Scientist: The target is the adaptor protein ClpS core domain-containing protein from Coscinodiscophyceae, with this sequence: MTLSAGPAVLDKPATKKEEKVDKEAKKESAGAKSKGWAVRLYNDPMNKREFVARCLTEVCGLNDGSAYQVMMAAHQFGRSVIGNYHLEMAELYRDQLTEHGLVVDMVPLDDE

The starting antibody Fv, its heavy (H:) and light (L:) chains each numbered sequentially, is: VH: QVQLVESGGGLIQPGGSLRLSCAASGFTFRGYDMSWVRQAPGKGLEWVSVINSGGRTYYADSVKGRFTISRDNSKNTLYLQMNSLRAEDTAVYYCARHAYSPFVLKYWGQGTLVTVSS VL: QSALTQPPSASGSPGQSVTISCTGTSSDVGNLNFVSWYQQHPGKAPKLMIYEVTERPSGVPDRFSGSKSGNTASLTVSGLQAEDEADYYCSSRGNSKGSIVFGGGTKLTVL

In silico complex, binder last:
Amino acid sequence: MTLSAGPAVLDKPATKKEEKVDKEAKKESAGAKSKGWAVRLYNDPMNKREFVARCLTEVCGLNDGSAYQVMMAAHQFGRSVIGNYHLEMAELYRDQLTEHGLVVDMVPLDDE
Amino acid sequence: QVQLVESGGGLIQPGGSLRLSCAASGFTFRGYDMSWVRQAPGKGLEWVSVINSGGRTYYADSVKGRFTISRDNSKNTLYLQMNSLRAEDTAVYYCARHAYSPFVLKYWGQGTLVTVSS
Amino acid sequence: QSALTQPPSASGSPGQSVTISCTGTSSDVGNLNFVSWYQQHPGKAPKLMIYEVTERPSGVPDRFSGSKSGNTASLTVSGLQAEDEADYYCSSRGNSKGSIVFGGGTKLTVL
Repeated sequence: MTLSAGPAVLDKPATKKEEKVDKEAKKESAGAKSKGWAVRLYNDPMNKREFVARCLTEVCGLNDGSAYQVMMAAHQFGRSVIGNYHLEMAELYRDQLTEHGLVVDMVPLDDE
Repeated sequence: QVQLVESGGGLIQPGGSLRLSCAASGFTFRGYDMSWVRQAPGKGLEWVSVINSGGRTYYADSVKGRFTISRDNSKNTLYLQMNSLRAEDTAVYYCARHAYSPFVLKYWGQGTLVTVSS
Repeated sequence: QSALTQPPSASGSPGQSVTISCTGTSSDVGNLNFVSWYQQHPGKAPKLMIYEVTERPSGVPDRFSGSKSGNTASLTVSGLQAEDEADYYCSSRGNSKGSIVFGGGTKLTVL
């Protein structure tokens, strides 16, 4: 007798709630317009800290101090920015770091 | 509007080959990583393969050496070449577009059924 | 292999809250924030409900929320509605490069 999804039934309006901003949708909009990209390192307990720092120096050209700081920030906070690059370089570094077994992404830089 | 439409599924004998296609629209195809995910009848989801925006590929162990993922950015199309098919490859195959966030499959097609049977 | 364990079923009455667990290890759930949740109605493709443990994409009602404690991630559906009856899968980083691992799925029944 009762069918699924008959005429729309409007629930009594509740107090309007502020909707949370969808961070992924914001990044997609920025990516369509962006000329700069952040390459970010994620913490991954499968990788030893010394190995991570070495990958950053060898792939991205970070000096030892900067590579250590990036690696430790990812360890402490879960994620750290390796650097900001234009598209082609960001893609290269993201791909090369991934081939070494690191978890990385690249996201468009926000306008200020 | 993001759309992903799979095609190329069908009935095939064990040992045979089949090529799946996924036509993409509504987004800048070349900028996103793409995956295939399969689901055997009555079973759960199993990730099969990914090709990143730069063209690098990775595979589940169950399909390495038999399946090849590829993309043609000029045609906004993702492919899965499946060789040496086995009965356990029987599944609905979904095309999925990744988010920028790692390991996130944000948009899915409706799937195409591959049946591997005598 | 199968890295993520979910209960095979869960149930609740309309208006109540239900929590679905997803238990892994420190290397896929505990020390990483890559857990996602997907909803799948019969005959349909999965739909992303939660990513990065707690983030909700646009179009997903705020009664869906995610959390984790230790090696267990959780999806909570509050204000349960009939259309929430579906299969739910968690996912995370897999053991090999580029891979994604899914939980076995939980059939949520609305009584």

Colleague: Every structure and every effect on binding here is a computational prediction, not a measurement.

Scientist: Is the variant with H:Tyr32→Phe, H:Ala99→Gly and H:Pro102→Ile a better binder than the starting design?

Colleague: No, it's predicted to be far poorer. Originally, H:Tyr32 in CDR-H1 rests on the target's Glu28, while in CDR-H3, H:Ala99 meets Glu24 and H:Pro102 lies against Tyr42, Val103 and Asp105. The variant has no reliable pose. Adding glycine and removing proline may loosen CDR-H3, but no single replacement can be blamed.

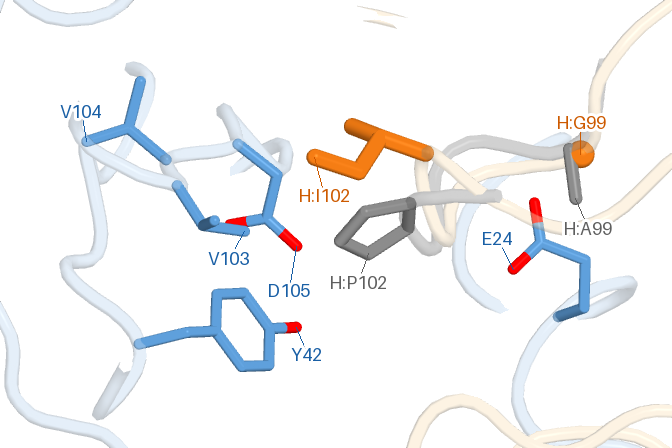
H:Pro102→Ile and H:Ala99→Gly, overlaid on the earlier pose near Glu24, Tyr42, Val103 and Asp105, with old side chains gray, new ones orange and target residues blue. Here and below, any dashes link polar atoms that lie close in one sampled model; a bond that most other predictions lack is treated as absent in the text.

Scientist: Up, down or flat: binding after H:Gly31→Leu?

Colleague: Sharply up, in the prediction. This CDR-H1 glycine has no lasting contact, whereas leucine settles against the target's Trp37 and Leu87, probably burying a hydrophobic patch that glycine leaves uncovered. This becomes the best design so far.

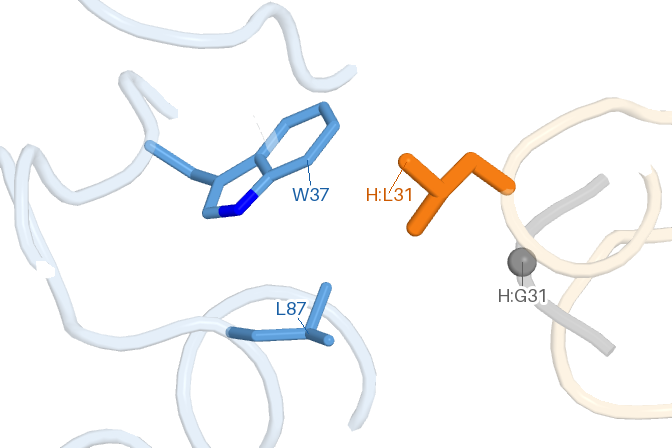
H:Gly31→Leu beside the target's Trp37 and Leu87.

Scientist: True or false: with H:Tyr100→Arg, it binds less tightly than the best design so far.

Colleague: True, predicted binding is weaker. This CDR-H3 tyrosine lies against the target's Trp37 and Pro108. Arginine keeps both and also reaches Val107, but a flexible, charged side chain may suit that nonpolar surface less well. Tyrosine stays.

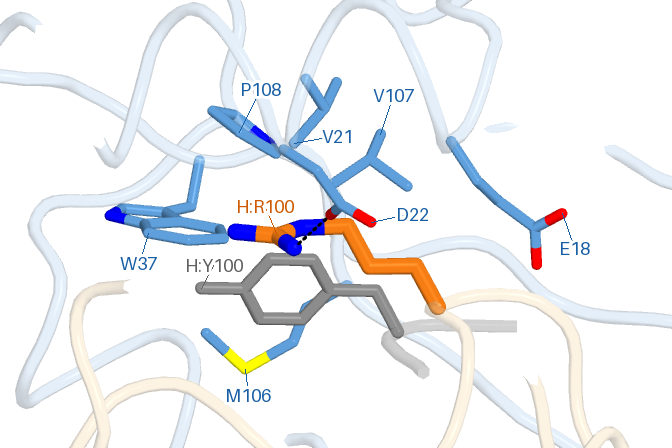
H:Tyr100→Arg near the target's Trp37, Val107 and Pro108.

Scientist: Does L:Asn31→Tyr make a better binder?

Colleague: No, a much poorer one is predicted. The asparagine, in CDR-L1, sits against Pro45 in a target loop. With tyrosine, the complex cannot be placed confidently, so there are no new contacts to explain the loss. The variant is dropped.

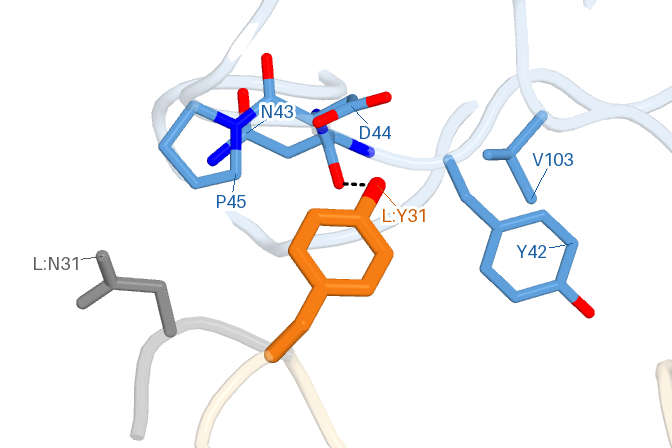
L:Asn31→Tyr near the target's Asn43, Asp44 and Pro45.

Scientist: And H:Tyr100→Trp: up, down or flat?

Colleague: Far down, as modelled. Tryptophan touches the target's Trp37 and Pro108 just as tyrosine does, and H:Pro102 gains contact with Val103, so the contacts don't explain it. Together with the arginine result, it suggests that this site favors tyrosine's particular size and shape. Tyrosine is kept.

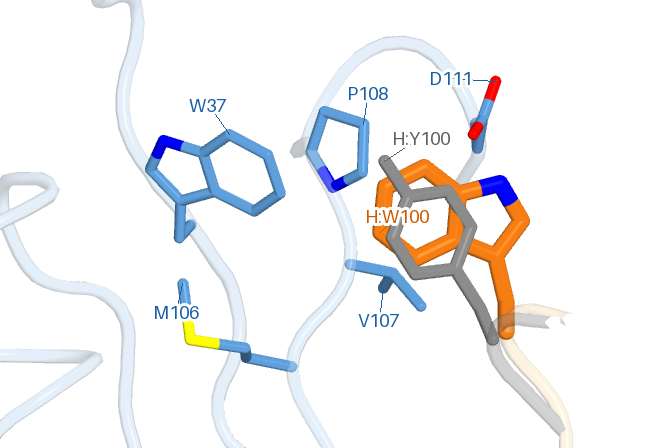
H:Tyr100→Trp near the target's Trp37 and Pro108, with the old binder overlaid on the new pose.

Scientist: True or false: H:Gly26→Glu weakens binding.

Colleague: False, predicted binding is roughly equal. Neither residue at this CDR-H1 position keeps hold of the target. Elsewhere, L:Glu55 gains a salt bridge with the target's Lys23, without apparent benefit. The best design so far is unchanged.

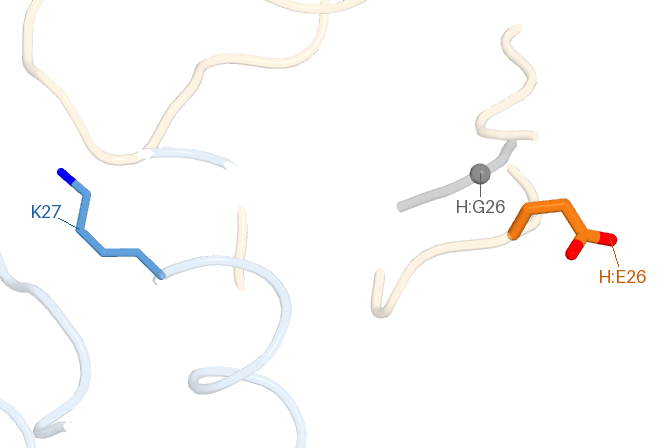
H:Gly26→Glu with the target's Lys27.

Scientist: Is the H:Arg30→Trp version a better binder?

Colleague: No, it's expected to be far poorer. This CDR-H1 arginine only grazes the target's Leu87 and Glu91, yet tryptophan leaves the pose uncertain. Perhaps the positive charge near Glu91 matters, or the rigid ring lacks room. Arginine stays.

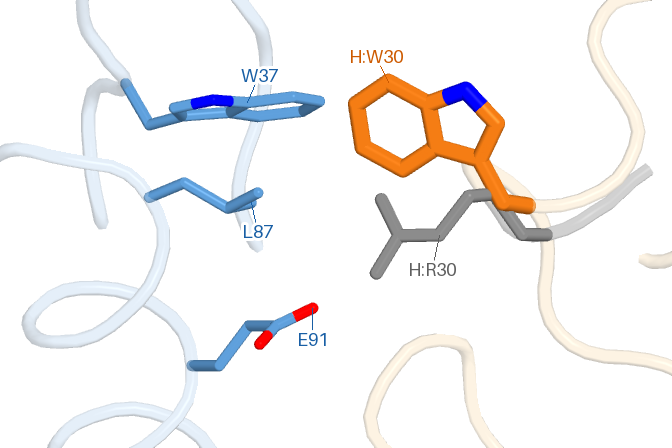
H:Arg30→Trp near the target's Trp37, Leu87 and Glu91.

Scientist: Which way does binding go after L:Phe34→Tyr?

Colleague: Steeply down, by prediction. The CDR-L1 phenylalanine nestles against the target's Tyr42 and Val103, and the variant has no dependable pose. Tyrosine adds only a hydroxyl, which could be costly in a snug, nonpolar spot without a hydrogen-bond partner. Phenylalanine is retained.

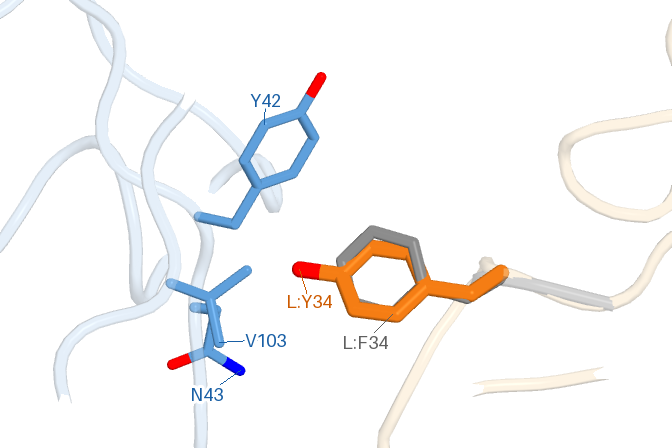
L:Phe34→Tyr overlaid on the earlier pose, beside the target's Tyr42, Asn43 and Val103.

Scientist: True or false: the H:Lys106→Glu variant binds less tightly.

Colleague: True, much less tightly in the prediction. Neither side chain at this CDR-H3 position holds a steady contact in this comparison, but the pose shifts and H:Pro102 picks up the target's Val103. In the starting design the lysine lies by Glu24 and pairs with Glu28, so reversing its charge plausibly repels that acidic helix. Lysine stays.

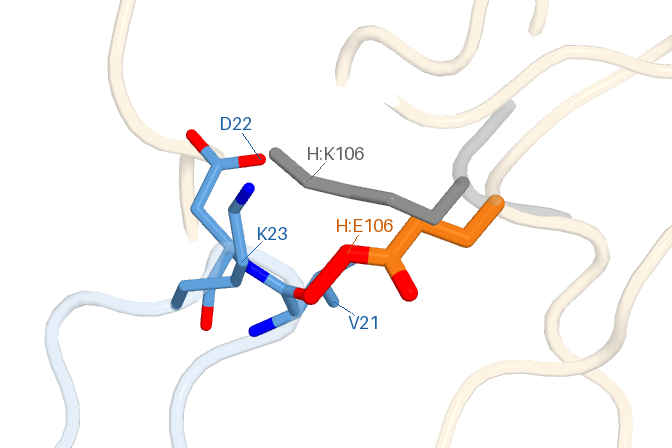
H:Lys106→Glu with the target's Val21, Asp22 and Lys23.

Scientist: Do H:Asn52→Tyr, L:Asn31→Tyr and L:Asn33→Asp together give a better binder?

Colleague: Yes, it's the better binder as modelled, and the new best design so far. In CDR-H2, position 52 trades a hydrogen bond to the target's Asp95 for a ring lying against Arg94 and Thr98. In CDR-L1, position 31 loses its hold on Pro45, and position 33 has no stable contact before or after. Elsewhere, H:Arg30 gains a salt bridge to Glu91, and L:Tyr51 a hydrogen bond to Asp22.

Scientist: But L:Asn31→Tyr does badly alone.

Colleague: It does, so its effect seems to depend on the accompanying replacements. The new packing by H:Tyr52 may help, but no variant isolates it. All three carry forward.

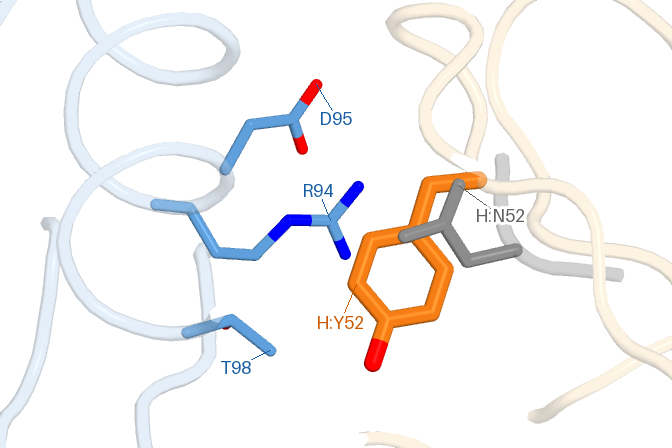
H:Asn52→Tyr beside the target's Arg94, Asp95 and Thr98.

Scientist: Up, down or flat after H:Gly54→Ser?

Colleague: Predicted binding goes up. The CDR-H2 glycine only brushes the target's Glu91, Arg94 and Asp95. Serine rests on Glu91 and hydrogen-bonds to Asp95, suggesting that a small hydroxyl suits this charged helix face. H:Lys106 also gains contact with Glu24, while H:Tyr52 loses Thr98. This is now the best design so far.

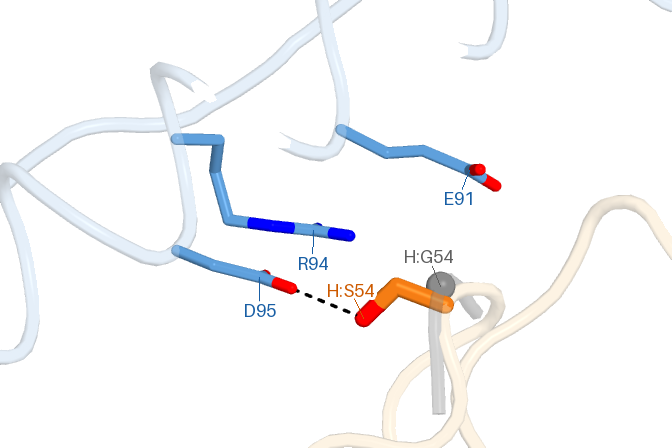
H:Gly54→Ser beside the target's Glu91, Arg94 and Asp95.

Scientist: True or false: combining H:Phe103→Tyr, L:Tyr51→Asn and L:Lys97→Tyr weakens binding.

Colleague: True, the predicted loss is large. Beforehand, H:Phe103 in CDR-H3 contacts the target's Val103, the framework residue L:Tyr51 hydrogen-bonds to Asp22 and the Glu24 backbone, and L:Lys97 in CDR-L3 forms a salt bridge with Glu99. Afterward, no trustworthy pose emerges. Added polarity, shorter reach or lost charge could each be responsible. None is kept.

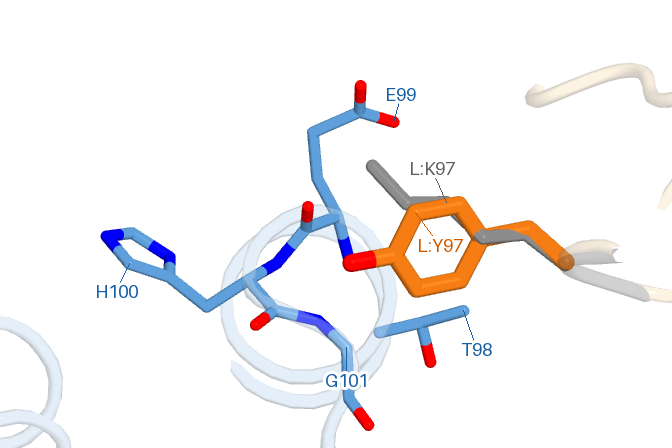
L:Lys97→Tyr overlaid on the earlier pose, near the target's Thr98, Glu99 and His100.

Scientist: Is the version with H:Asp33→Glu, H:Ala99→Val and L:Ser27→Asp a better binder?

Colleague: No, it's computed to be far poorer. H:Asp33 in CDR-H1 normally forms a salt bridge with the target's Arg94, H:Ala99 sits against Glu24, and L:Ser27 in CDR-L1 makes no regular contact. The variant's placement is unresolved. Longer glutamate or branched valine might crowd the interface, though the effects cannot be separated. All are discarded.

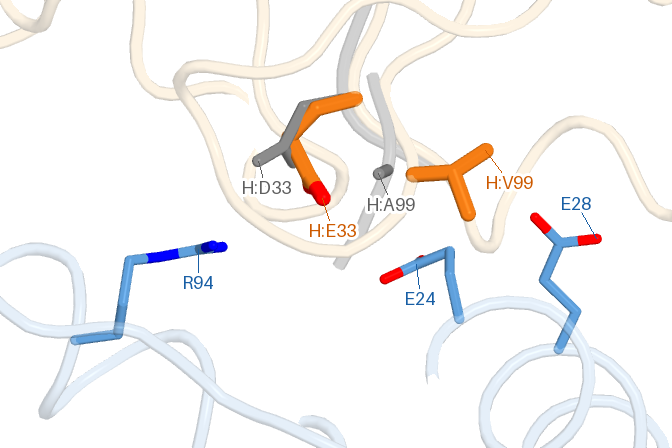
H:Asp33→Glu and H:Ala99→Val overlaid on the earlier pose, near the target's Glu24, Glu28 and Arg94.

Scientist: Does binding rise, fall or hold after H:Ser101→Arg?

Colleague: It's predicted to fall a long way. This CDR-H3 serine hydrogen-bonds through its backbone to the target's Glu24. Arginine instead ends up near the target's Arg40 and Arg79, where its bulk and like charge probably count against it. The pose shifts: H:Leu31 leaves Trp37 and Leu87 for Glu91 and Arg94, and H:Asp33 loses its salt bridge, although H:Tyr52 regains Thr98. Serine stays.

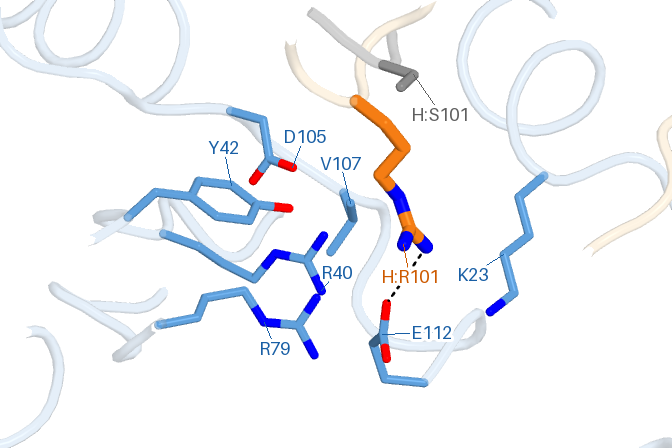
H:Ser101→Arg near the target's Arg40, Tyr42 and Arg79.

Scientist: True or false: the L:Pro57→Ala variant binds less tightly.

Colleague: False, binding is expected to be about the same. Proline and alanine at this CDR-L2 position both just skim the target's Asp22, so little seems to depend on it. Proline is left in place.

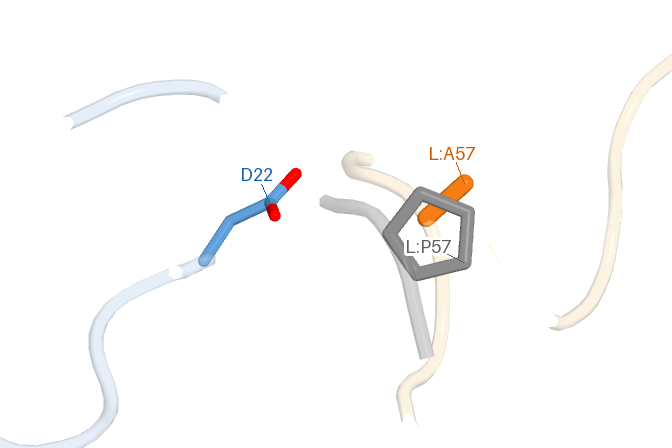
L:Pro57→Ala beside the target's Asp22.

Scientist: Does H:Ser54→Val give a better binder?

Colleague: No, a far poorer one by prediction. Serine touches the target's Glu91 and hydrogen-bonds to Asp95, while valine yields no convincing pose. Valine cannot make that side-chain bond, but neither can glycine, which is tolerated, so its branched, nonpolar bulk is probably an additional problem. Serine stays.

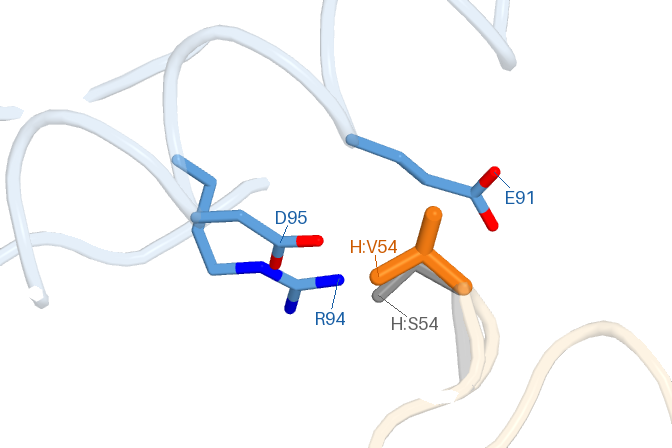
H:Ser54→Val overlaid on the earlier pose, beside the target's Glu91, Arg94 and Asp95.

Scientist: Up, down or flat with H:Tyr58→Ile, H:Ser101→Glu and L:Ser58→Asp?

Colleague: Far down, as predicted from the modelled complex. H:Tyr58 in CDR-H2 rests on the target's Thr98 and hydrogen-bonds to Glu99, and L:Ser58 in CDR-L2 hydrogen-bonds to Asp22. Their replacements keep none of this. H:Glu101 loses the backbone bond to Glu24 and only grazes Lys23. As the pose shifts, H:Leu31 slides from Leu87 toward Lys27 and Glu28, and H:Ala99 and H:Tyr100 lose Glu24. New negative charges near an acidic stretch may contribute, but the blame cannot be divided. The variant is dropped.

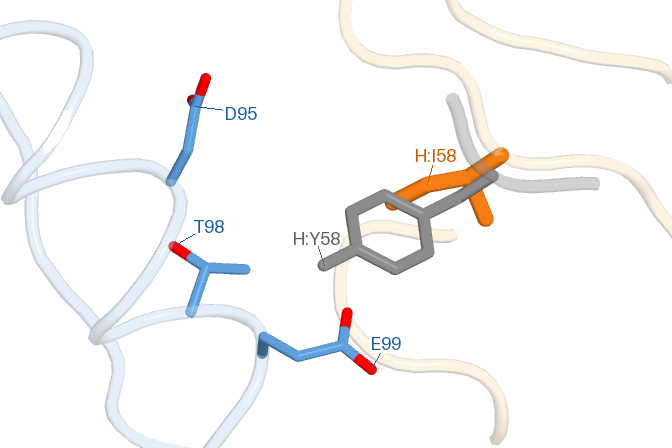
H:Tyr58→Ile near the target's Asp95, Thr98 and Glu99.

Scientist: Which design is best overall?

Colleague: The one carrying H:Gly31→Leu, H:Asn52→Tyr, H:Gly54→Ser, L:Asn31→Tyr and L:Asn33→Asp. It is predicted to bind far better than the start, with a confident interface in which L:Tyr31 does rest on the target's Pro45.

Its sequence is: VH: QVQLVESGGGLIQPGGSLRLSCAASGFTFRLYDMSWVRQAPGKGLEWVSVIYSSGRTYYADSVKGRFTISRDNSKNTLYLQMNSLRAEDTAVYYCARHAYSPFVLKYWGQGTLVTVSS VL: QSALTQPPSASGSPGQSVTISCTGTSSDVGYLDFVSWYQQHPGKAPKLMIYEVTERPSGVPDRFSGSKSGNTASLTVSGLQAEDEADYYCSSRGNSKGSIVFGGGTKLTVL

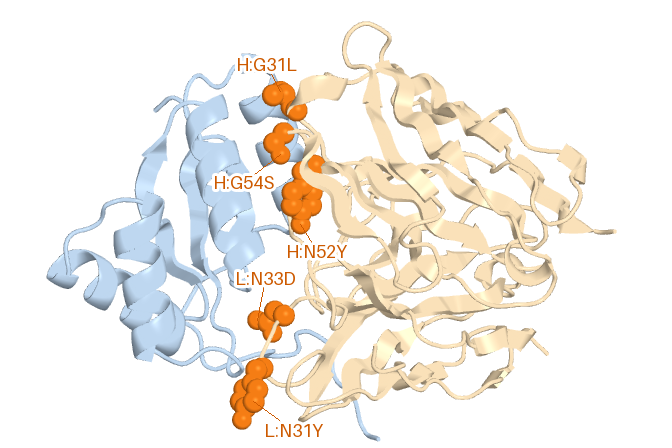
The whole final complex, with the target pale blue, the binder pale orange and side chains that differ from the start as orange spheres.

Scientist: So what does this target want from a binder?

Colleague: The predictions favor well-fitted nonpolar contacts: leucine at H:31 against the target's Trp37 and Leu87, tyrosine at H:100 against Trp37 and Pro108, and phenylalanine at L:34 against Tyr42 and Val103. H:Pro102 and H:Phe103 extend that surface, though they are changed only in combinations.

Along the target helix from Glu91 to Glu99, they favor a small hydroxyl at H:54 for Asp95. The best design also uses tyrosines at H:52 and H:58 there, and complements the charges with H:Arg30 for Glu91, H:Asp33 for Arg94, and H:Arg56 and L:Lys97 for Glu99. At the acidic stretch from Asp22 to Glu28, it relies on positive H:Arg97 and H:Lys106, with hydrogen bonds from H:Ser101, L:Tyr51 and L:Ser58.

The predictions argue against negative charge at H:106, a long charged side chain at H:101, branched nonpolar bulk at H:54, arginine at H:100, tryptophan at H:30 or H:100, and an added hydroxyl at L:34. The clearest gains come from giving glycines beside the target a side chain that matches the surface opposite.